Mutating a nanobody against a YCII-related protein

A lone phenylalanine marks this site on a YCII-related domain-containing protein from Actinomycetes. It sits on a strand, and shares the site with a second strand and a helix rich in alanine.

Target sequence: MKYALVIFETDESRHRIRTDRVAHRAAYETWIGKIAAAGKLISGDALDTESASATTVRKTTEATPATVTYGPAHPGEETLGGWFVIDVADREEAVELAKGLGTLETIEIRPVLEGA

Starting nanobody (VHH): EVQLVESGGGVVQPGGSLRLSCAASGFTIDKYVLYWYRQAAGIERELIASILPDGETYYVDSVKGRFTISRDNSENTMYLQMNSLRAEDTGLYYCAAFDVSRIFRGRKPYWGQGTLVTVSS

The two are predicted to dock like this:
Amino acid sequence: MKYALVIFETDESRHRIRTDRVAHRAAYETWIGKIAAAGKLISGDALDTESASATTVRKTTEATPATVTYGPAHPGEETLGGWFVIDVADREEAVELAKGLGTLETIEIRPVLEGA
Amino acid sequence: EVQLVESGGGVVQPGGSLRLSCAASGFTIDKYVLYWYRQAAGIERELIASILPDGETYYVDSVKGRFTISRDNSENTMYLQMNSLRAEDTGLYYCAAFDVSRIFRGRKPYWGQGTLVTVSS
Repeated sequence: MKYALVIFETDESRHRIRTDRVAHRAAYETWIGKIAAAGKLISGDALDTESASATTVRKTTEATPATVTYGPAHPGEETLGGWFVIDVADREEAVELAKGLGTLETIEIRPVLEGA
Repeated sequence: EVQLVESGGGVVQPGGSLRLSCAASGFTIDKYVLYWYRQAAGIERELIASILPDGETYYVDSVKGRFTISRDNSENTMYLQMNSLRAEDTGLYYCAAFDVSRIFRGRKPYWGQGTLVTVSS
């Protein structure tokens, strides 16, 4: 069953990245290497989390033009930083794998809608 | 150019042994997760064994205890020792390599061409 692990940078996780970027990357590489070696990694991408890299388009009604703003759709302390898609037995396995990441990002776990 | 080349396949009796090799060129295997997949006729390619850069290994239940994956970084080669072979082990065996440091954007593993293993009495 496929789950998305949606990664959000927090103030604490950004502080840790700035303090030791090499250790942060190594934690992700170790974690993903184990998931990949077990044949459970489907896909994943990292996003540029600098606020200037985001552009937001909003649409409210058909009668009004779309608005375009620079910055994330939901500015706040947590910043969308990327995601992974994994193939596991159930939600509880996805939760245990997410707990295994040795960094401080918030991970939101959602089942992927399958075309079945 | 990047290549993975499998060798060591052949015809063997049930209960026999084979050793497959996967030689890499154009990159060094030391920081890659390495895999063996097999594909039987009419079936999707299945992962059977993998080995991490630190030597930790994974096996599917159907080969556990019979197959051993190993790596030799100095020869840039991965191996699969297959013992106690069964008819259901017949298929095309592929090696693959995945760079964990590039898990984002362009996440295609490198793939070999395959080597055929036939287990028949």

Numbering runs sequentially along each chain and follows no antibody scheme. All structures and binding effects here are computed predictions, not experimental measurements.

At the start, the binder's CDR1 and CDR2 loops cover the target helix around Ala36 and Ala37, while CDR3 reaches target Phe84 and the strand from Gly44 to Ala46. Each mutant alters the working design, meaning the best binder so far.

Mutant 1. R107Y replaces a CDR3 arginine that has no stable target contact. Predicted affinity increases greatly. Tyr107 lies against target Leu41 and Ile42, and binder Phe104 picks up target Arg25 and Tyr28. The ring probably covers hydrophobic surface that arginine left open. This becomes the working design.

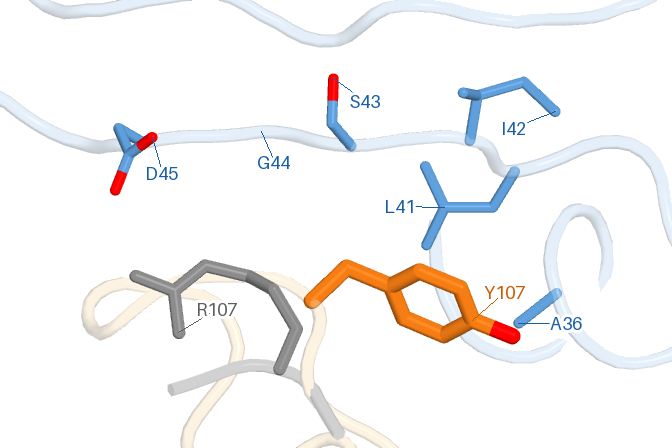
R107Y beside target Leu41 and Ile42, with the old side chain gray, the new one orange and target residues blue. Dashes in these pictures mark polar contacts in a single prediction; the text goes by what most predictions agree on, which may be fewer bonds.

Mutant 2. D30S/Y107R changes a noncontacting CDR1 aspartate and removes the tyrosine from target Leu41 and Ile42. Computed binding goes down sharply, and neither mutation is kept. Ser30 and Arg107 find no lasting partner, and binder Glu56 loses a salt bridge to target Lys34. Given mutant 1, the missing ring is the likely cause.

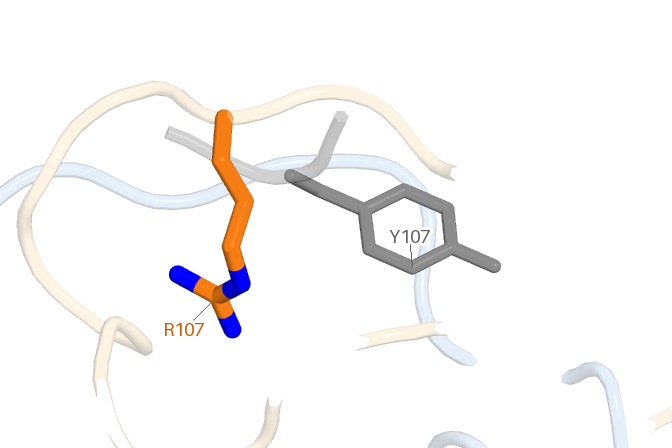
Y107R, with the old binder overlaid on the new pose and no target residue near enough to draw.

Mutant 3. S101R/I103F alters CDR3, where Ser101 makes a backbone hydrogen bond to target Arg25 and Ile103 touches target Ile32 and Phe84. The pair is predicted to be helpful and is adopted. Phe103 keeps both contacts and adds target Leu41, Ser43 and Gly44, while Arg101 only grazes target Glu29. Binder Phe104 trades target Arg25 and Tyr28 for Ile32, Gly44 and Asp45. Fuller hydrophobic packing is a plausible reason, though neither mutation is tested alone.

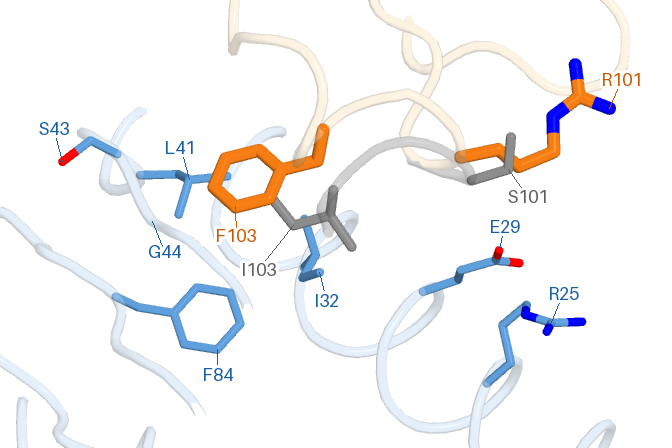
S101R/I103F with target Glu29, Ile32, Leu41 and Phe84.

Mutant 4. D30S/V100P/R105E changes two residues currently without steady contacts, plus CDR3 Val100, which rests on target Glu29, Ile32 and Gly33. The mutant is expected to be a stronger binder, and all three mutations carry forward. Pro100 keeps the same partners, binder Val33 gains target Gly33, and binder Phe98 gains target Ile32. Proline may stiffen the loop against the helix, but its share is unresolved.

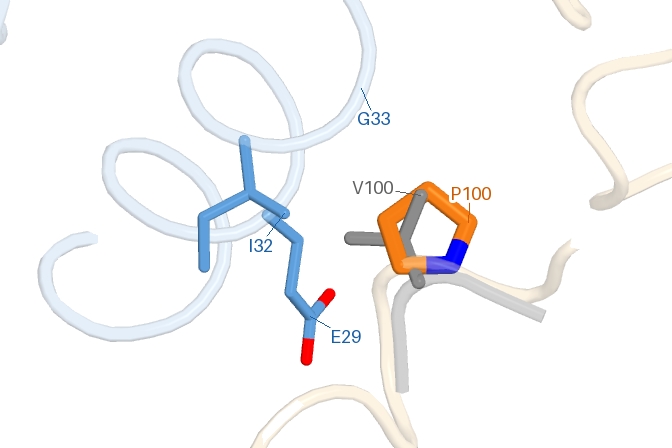
V100P beside target Glu29, Ile32 and Gly33.

Mutant 5. K31G/P53E/K108E changes one residue in each CDR, none in lasting contact with the target. Predicted affinity is about the same, so the working design stands. The new residues make no steady contacts either. Binder Leu52 gains target Gly33 while binder Tyr107 loses its packing, a loss that oddly carries no net cost.

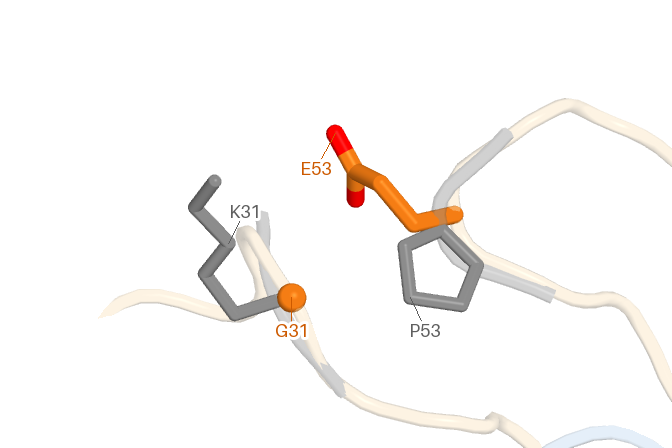
K31G/P53E, with no target residue within drawing range.

Mutant 6. Y35F/F104Y involves CDR1 Tyr35, hydrogen-bonded to the backbone of target Ala36, and CDR3 Phe104, which covers target Ile32, Gly44, Asp45, Ala46 and Phe84. The pair is predicted to be harmless but brings no gain and is set aside. Phe35 still touches Ala36 without the bond, Tyr104 turns to target Arg25, and binder Phe103 gains target Tyr28 and Glu29. Repacking may offset the losses.

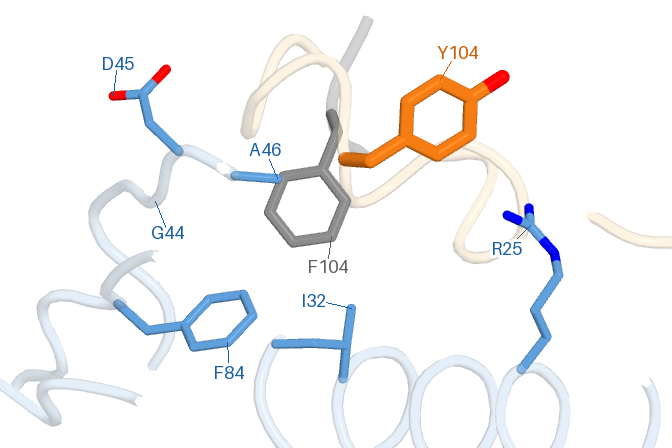
F104Y with target Arg25, Ile32, Asp45 and Phe84.

Mutant 7. Y58W/P100Y/Y107W enlarges CDR2 Tyr58 on target Ala38, Pro100 on the target helix, and Tyr107 on target Leu41 and Ile42. The mutant is predicted to bind far worse and is dropped. It cannot be placed reliably on the target, so crowding is only a guess.

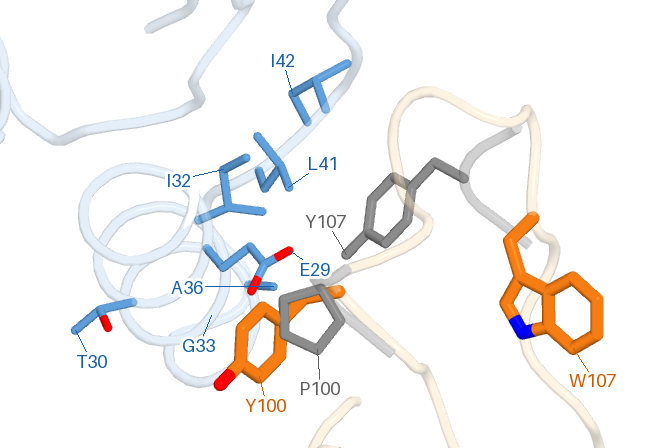
P100Y/Y107W with target Glu29, Gly33, Leu41 and Ile42.

Mutant 8. R101S/G106E/Y107R replaces Arg101, now resting on target Glu29, the noncontacting Gly106, and Tyr107 on target Leu41 and Ile42. Predicted affinity decreases, leaving the working design in place. Ser101 still meets Glu29, and Arg107 forms a hydrogen bond to the backbone of target Gly44 and a salt bridge with Asp45. These polar links, which compete with water, may not repay the lost ring packing.

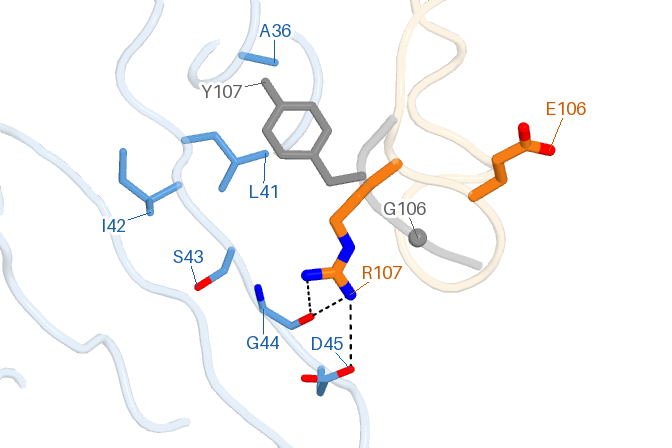
G106E/Y107R with target Leu41, Ile42, Gly44 and Asp45.

Mutant 9. S50F/L52Y/Y58I reworks CDR2, where Ser50 hydrogen-bonds to the backbone of target Ala37, Leu52 touches target Lys34 and Ala37, and Tyr58 meets target Ala38. Computed binding goes down steeply, and the set is discarded. No dependable pose emerges. Phenylalanine cannot make serine's side-chain bond and may not fit so near the helix, though any of the three could contribute.

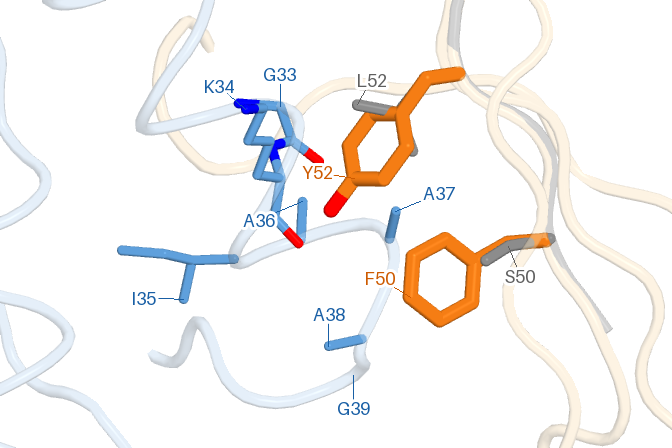
S50F/L52Y overlaid on the earlier pose, near target Lys34, Ala37 and Ala38.

Mutant 10. S50F/E56D/R101N changes the serine bonded to target Ala37, a CDR2 glutamate brushing target Lys34, and the arginine on target Glu29. The combination is predicted to be very harmful and is not kept. Its placement is again uncertain. Sharing S50F with mutant 9 makes that mutation a suspect without isolating it.

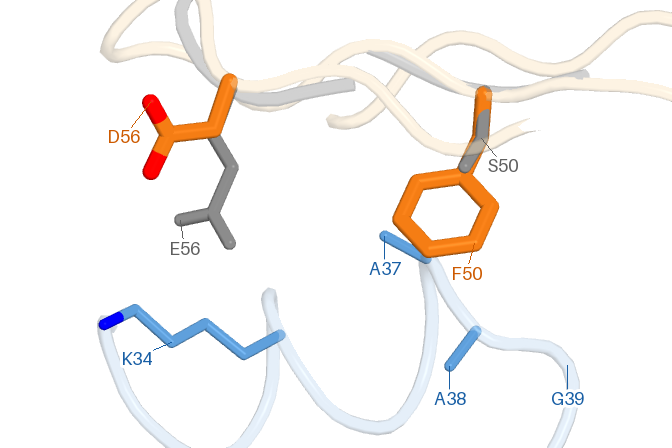
S50F/E56D overlaid on the earlier pose, near target Lys34 and Ala37.

Mutant 11. L52V/F104H shortens the leucine on target Lys34 and Ala37 and replaces the ring spanning target Ile32, Phe84 and Gly44 to Ala46. A weaker binder is expected, so both old residues stay. Val52 only skims target Gly33 and Ala37, and His104 scarcely reaches target Asp45. Reduced hydrophobic contact at both places probably explains it.

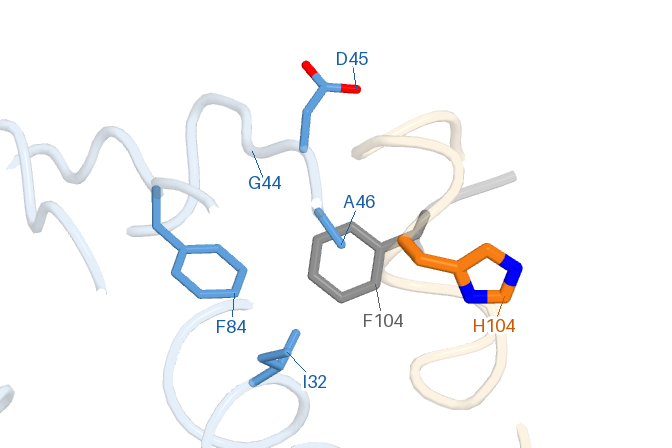
F104H with target Ile32, Asp45 and Phe84.

Mutant 12. V33S/P100I/Y107W alters CDR1 Val33 on target Gly33 and Ala37, Pro100 on the same helix, and Tyr107 on target Leu41 and Ile42. Predicted affinity decreases greatly, and nothing is retained. There is no trustworthy pose to interpret. As in mutant 7, proline is lost and tryptophan introduced, so their effects cannot be separated.

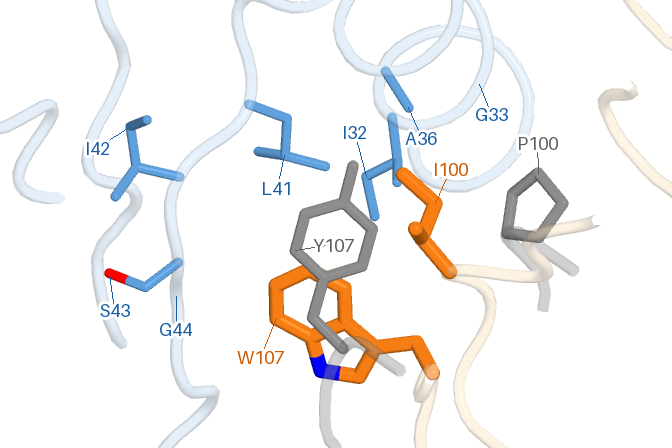
P100I/Y107W overlaid on the earlier pose, near target Ile32, Leu41 and Ile42.

Mutant 13. F103Y/Y107K adds a hydroxyl to the ring among target Ile32, Leu41 and Phe84, and replaces the tyrosine on target Leu41 and Ile42. This mutant is predicted to bind worse and is dropped. Tyr103 keeps most contacts and hydrogen-bonds to the backbone of target Gly44, but Lys107 has no stable partner. The arginine mutants suggest that position 107 is the likelier cause.

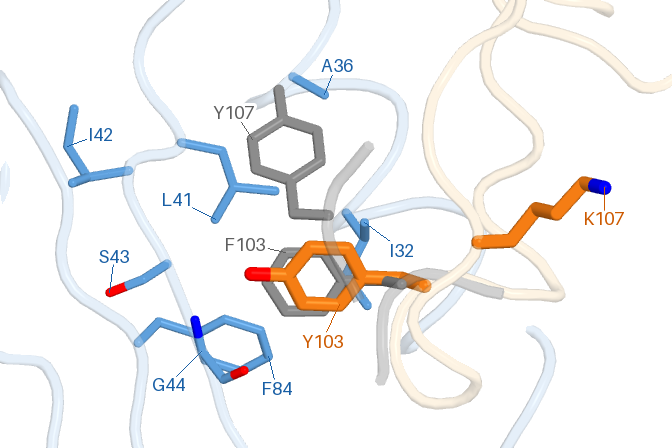
F103Y/Y107K with target Leu41, Ile42, Gly44 and Phe84.

Mutant 14. K31G alone removes a CDR1 side chain with no persistent target contact. Computed binding is essentially unchanged, and the working design stays. Gly31 also lacks a partner, suggesting that this lysine contributes little.

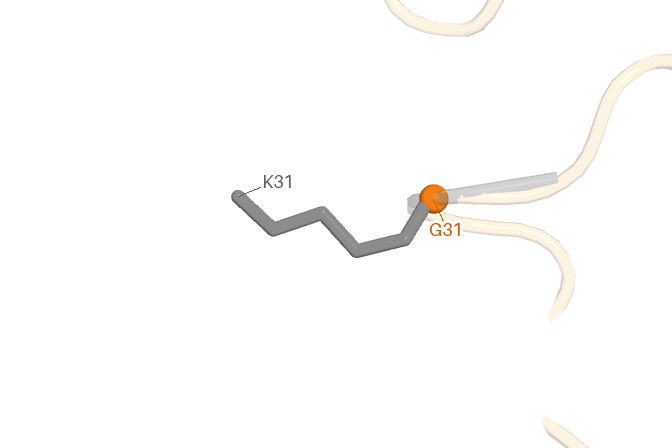
K31G, with no target residue close enough to show.

Mutant 15. K31G/P53E/P109L changes three noncontacting residues, including a proline late in CDR3. Computed binding goes up, and this becomes the working design. The new residues make no steady contacts, but binder Leu52 gains target Gly33, and binder Tyr107 adds a hydrogen bond to the backbone of target Leu41. Comparison with mutant 5, which has K108E instead of P109L, hints that removing Pro109 lets CDR3 settle.

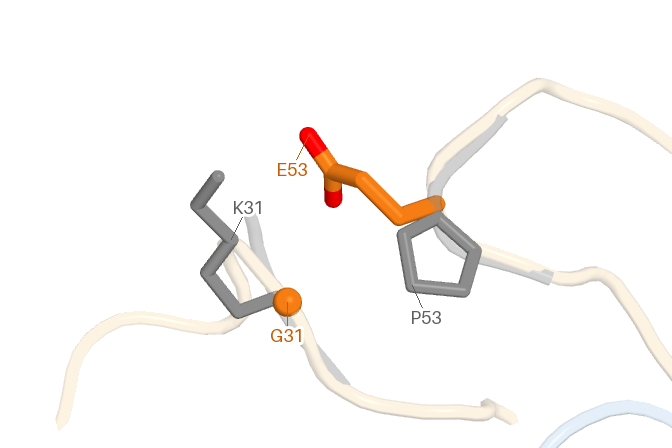
K31G/P53E, with no target residue near enough to appear.

Mutant 16. E53P/K108E/L109K restores a CDR2 proline and changes two CDR3 residues, all without steady target contacts. The set is predicted to be harmless, with no advantage, and is not adopted. No new contacts form. Position 109 therefore seems not to need leucine specifically.

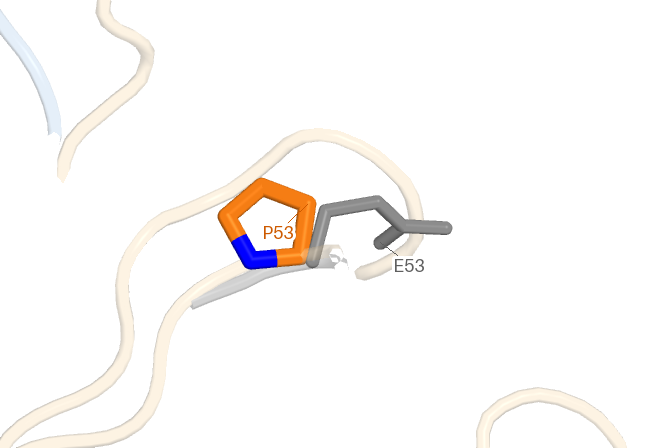
E53P, with no target residue in drawing range.

Mutant 17. E56D/F103T shortens the glutamate grazing target Lys34 and removes the ring touching target Ile32, Leu41, Ser43, Gly44 and Phe84. The mutant is expected to be a much weaker binder and is discarded. Thr103 reaches only Ile32, Asp56 has no lasting contact, and binder Phe104 loses target Ile32. Threonine is probably too small and polar to fill this space.

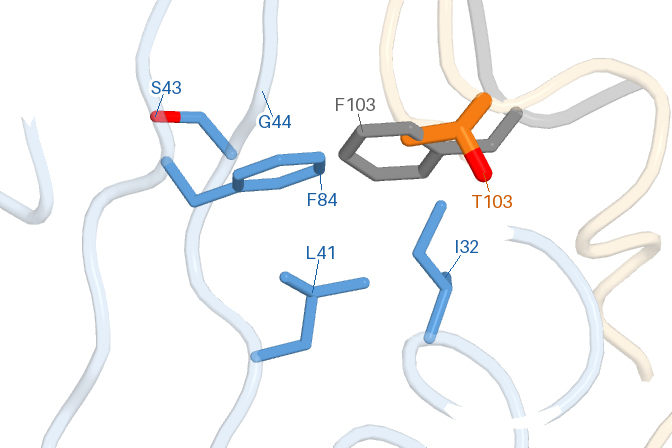
F103T with target Ile32, Leu41 and Phe84.

Mutant 18. F98M/P100N/F104I replaces Phe98 on target Ile32 and Ala36, Pro100 on target Glu29 and Gly33, and Phe104 on the patch around target Phe84. Predicted affinity decreases sharply, and the working design is retained. No reliable pose is available, but losing two rings and a rigid proline could plausibly undo CDR3 packing.

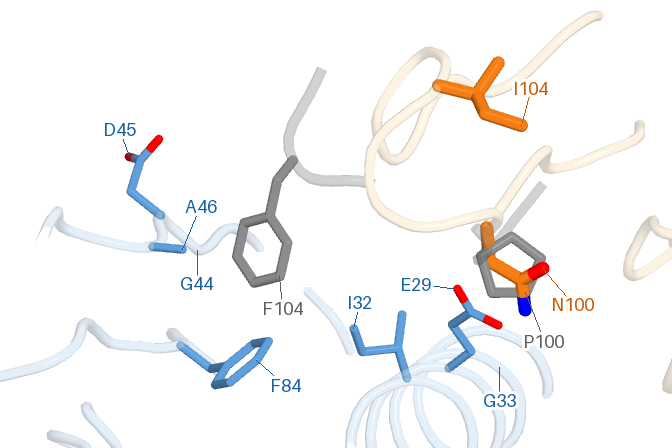
P100N/F104I overlaid on the earlier pose, near target Glu29, Ile32 and Phe84.

The best design overall is mutant 15: EVQLVESGGGVVQPGGSLRLSCAASGFTISGYVLYWYRQAAGIERELIASILEDGETYYVDSVKGRFTISRDNSENTMYLQMNSLRAEDTGLYYCAAFDPRRFFEGYKLYWGQGTLVTVSS

It carries D30S/K31G/P53E/V100P/S101R/I103F/R105E/R107Y/P109L and is predicted to bind far better than the starting nanobody, with a confidently modelled interface.

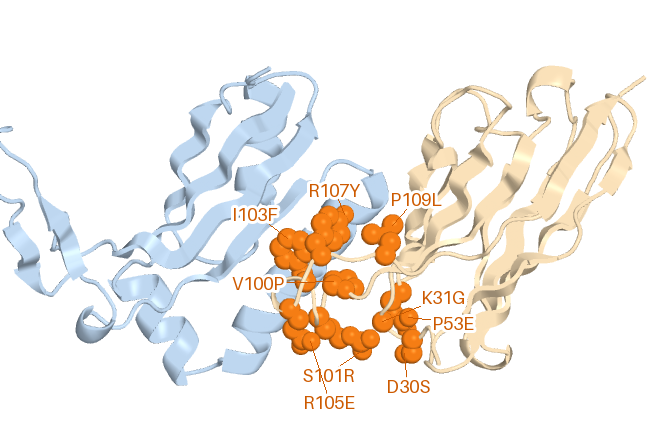
The final complex, with the target pale blue, the binder pale orange and side chains that differ from the start as orange spheres.

The predictions favor a binder that lays aromatic CDR3 side chains across target Ile32, Leu41, Ile42 and Phe84. Tyrosine at binder position 107 has the clearest support, followed by phenylalanine at 103. Binder Phe98 and Phe104 extend this surface, and tyrosine is tolerated at 104 alongside Y35F. The favored loop has proline at 100 and lacks it at 109, although both preferences come from combined mutations.

Against the target helix, the favored binder keeps hydrophobic Val33, Leu52 and Tyr58, with a small Ser50 bonding to the target backbone. The hydroxyl of binder Tyr35 appears dispensable. The predictions argue against arginine or lysine at 107, even with a salt bridge, and against combinations that shrink the rings at 103 or 104 or add bulk at 50, 100 or 107.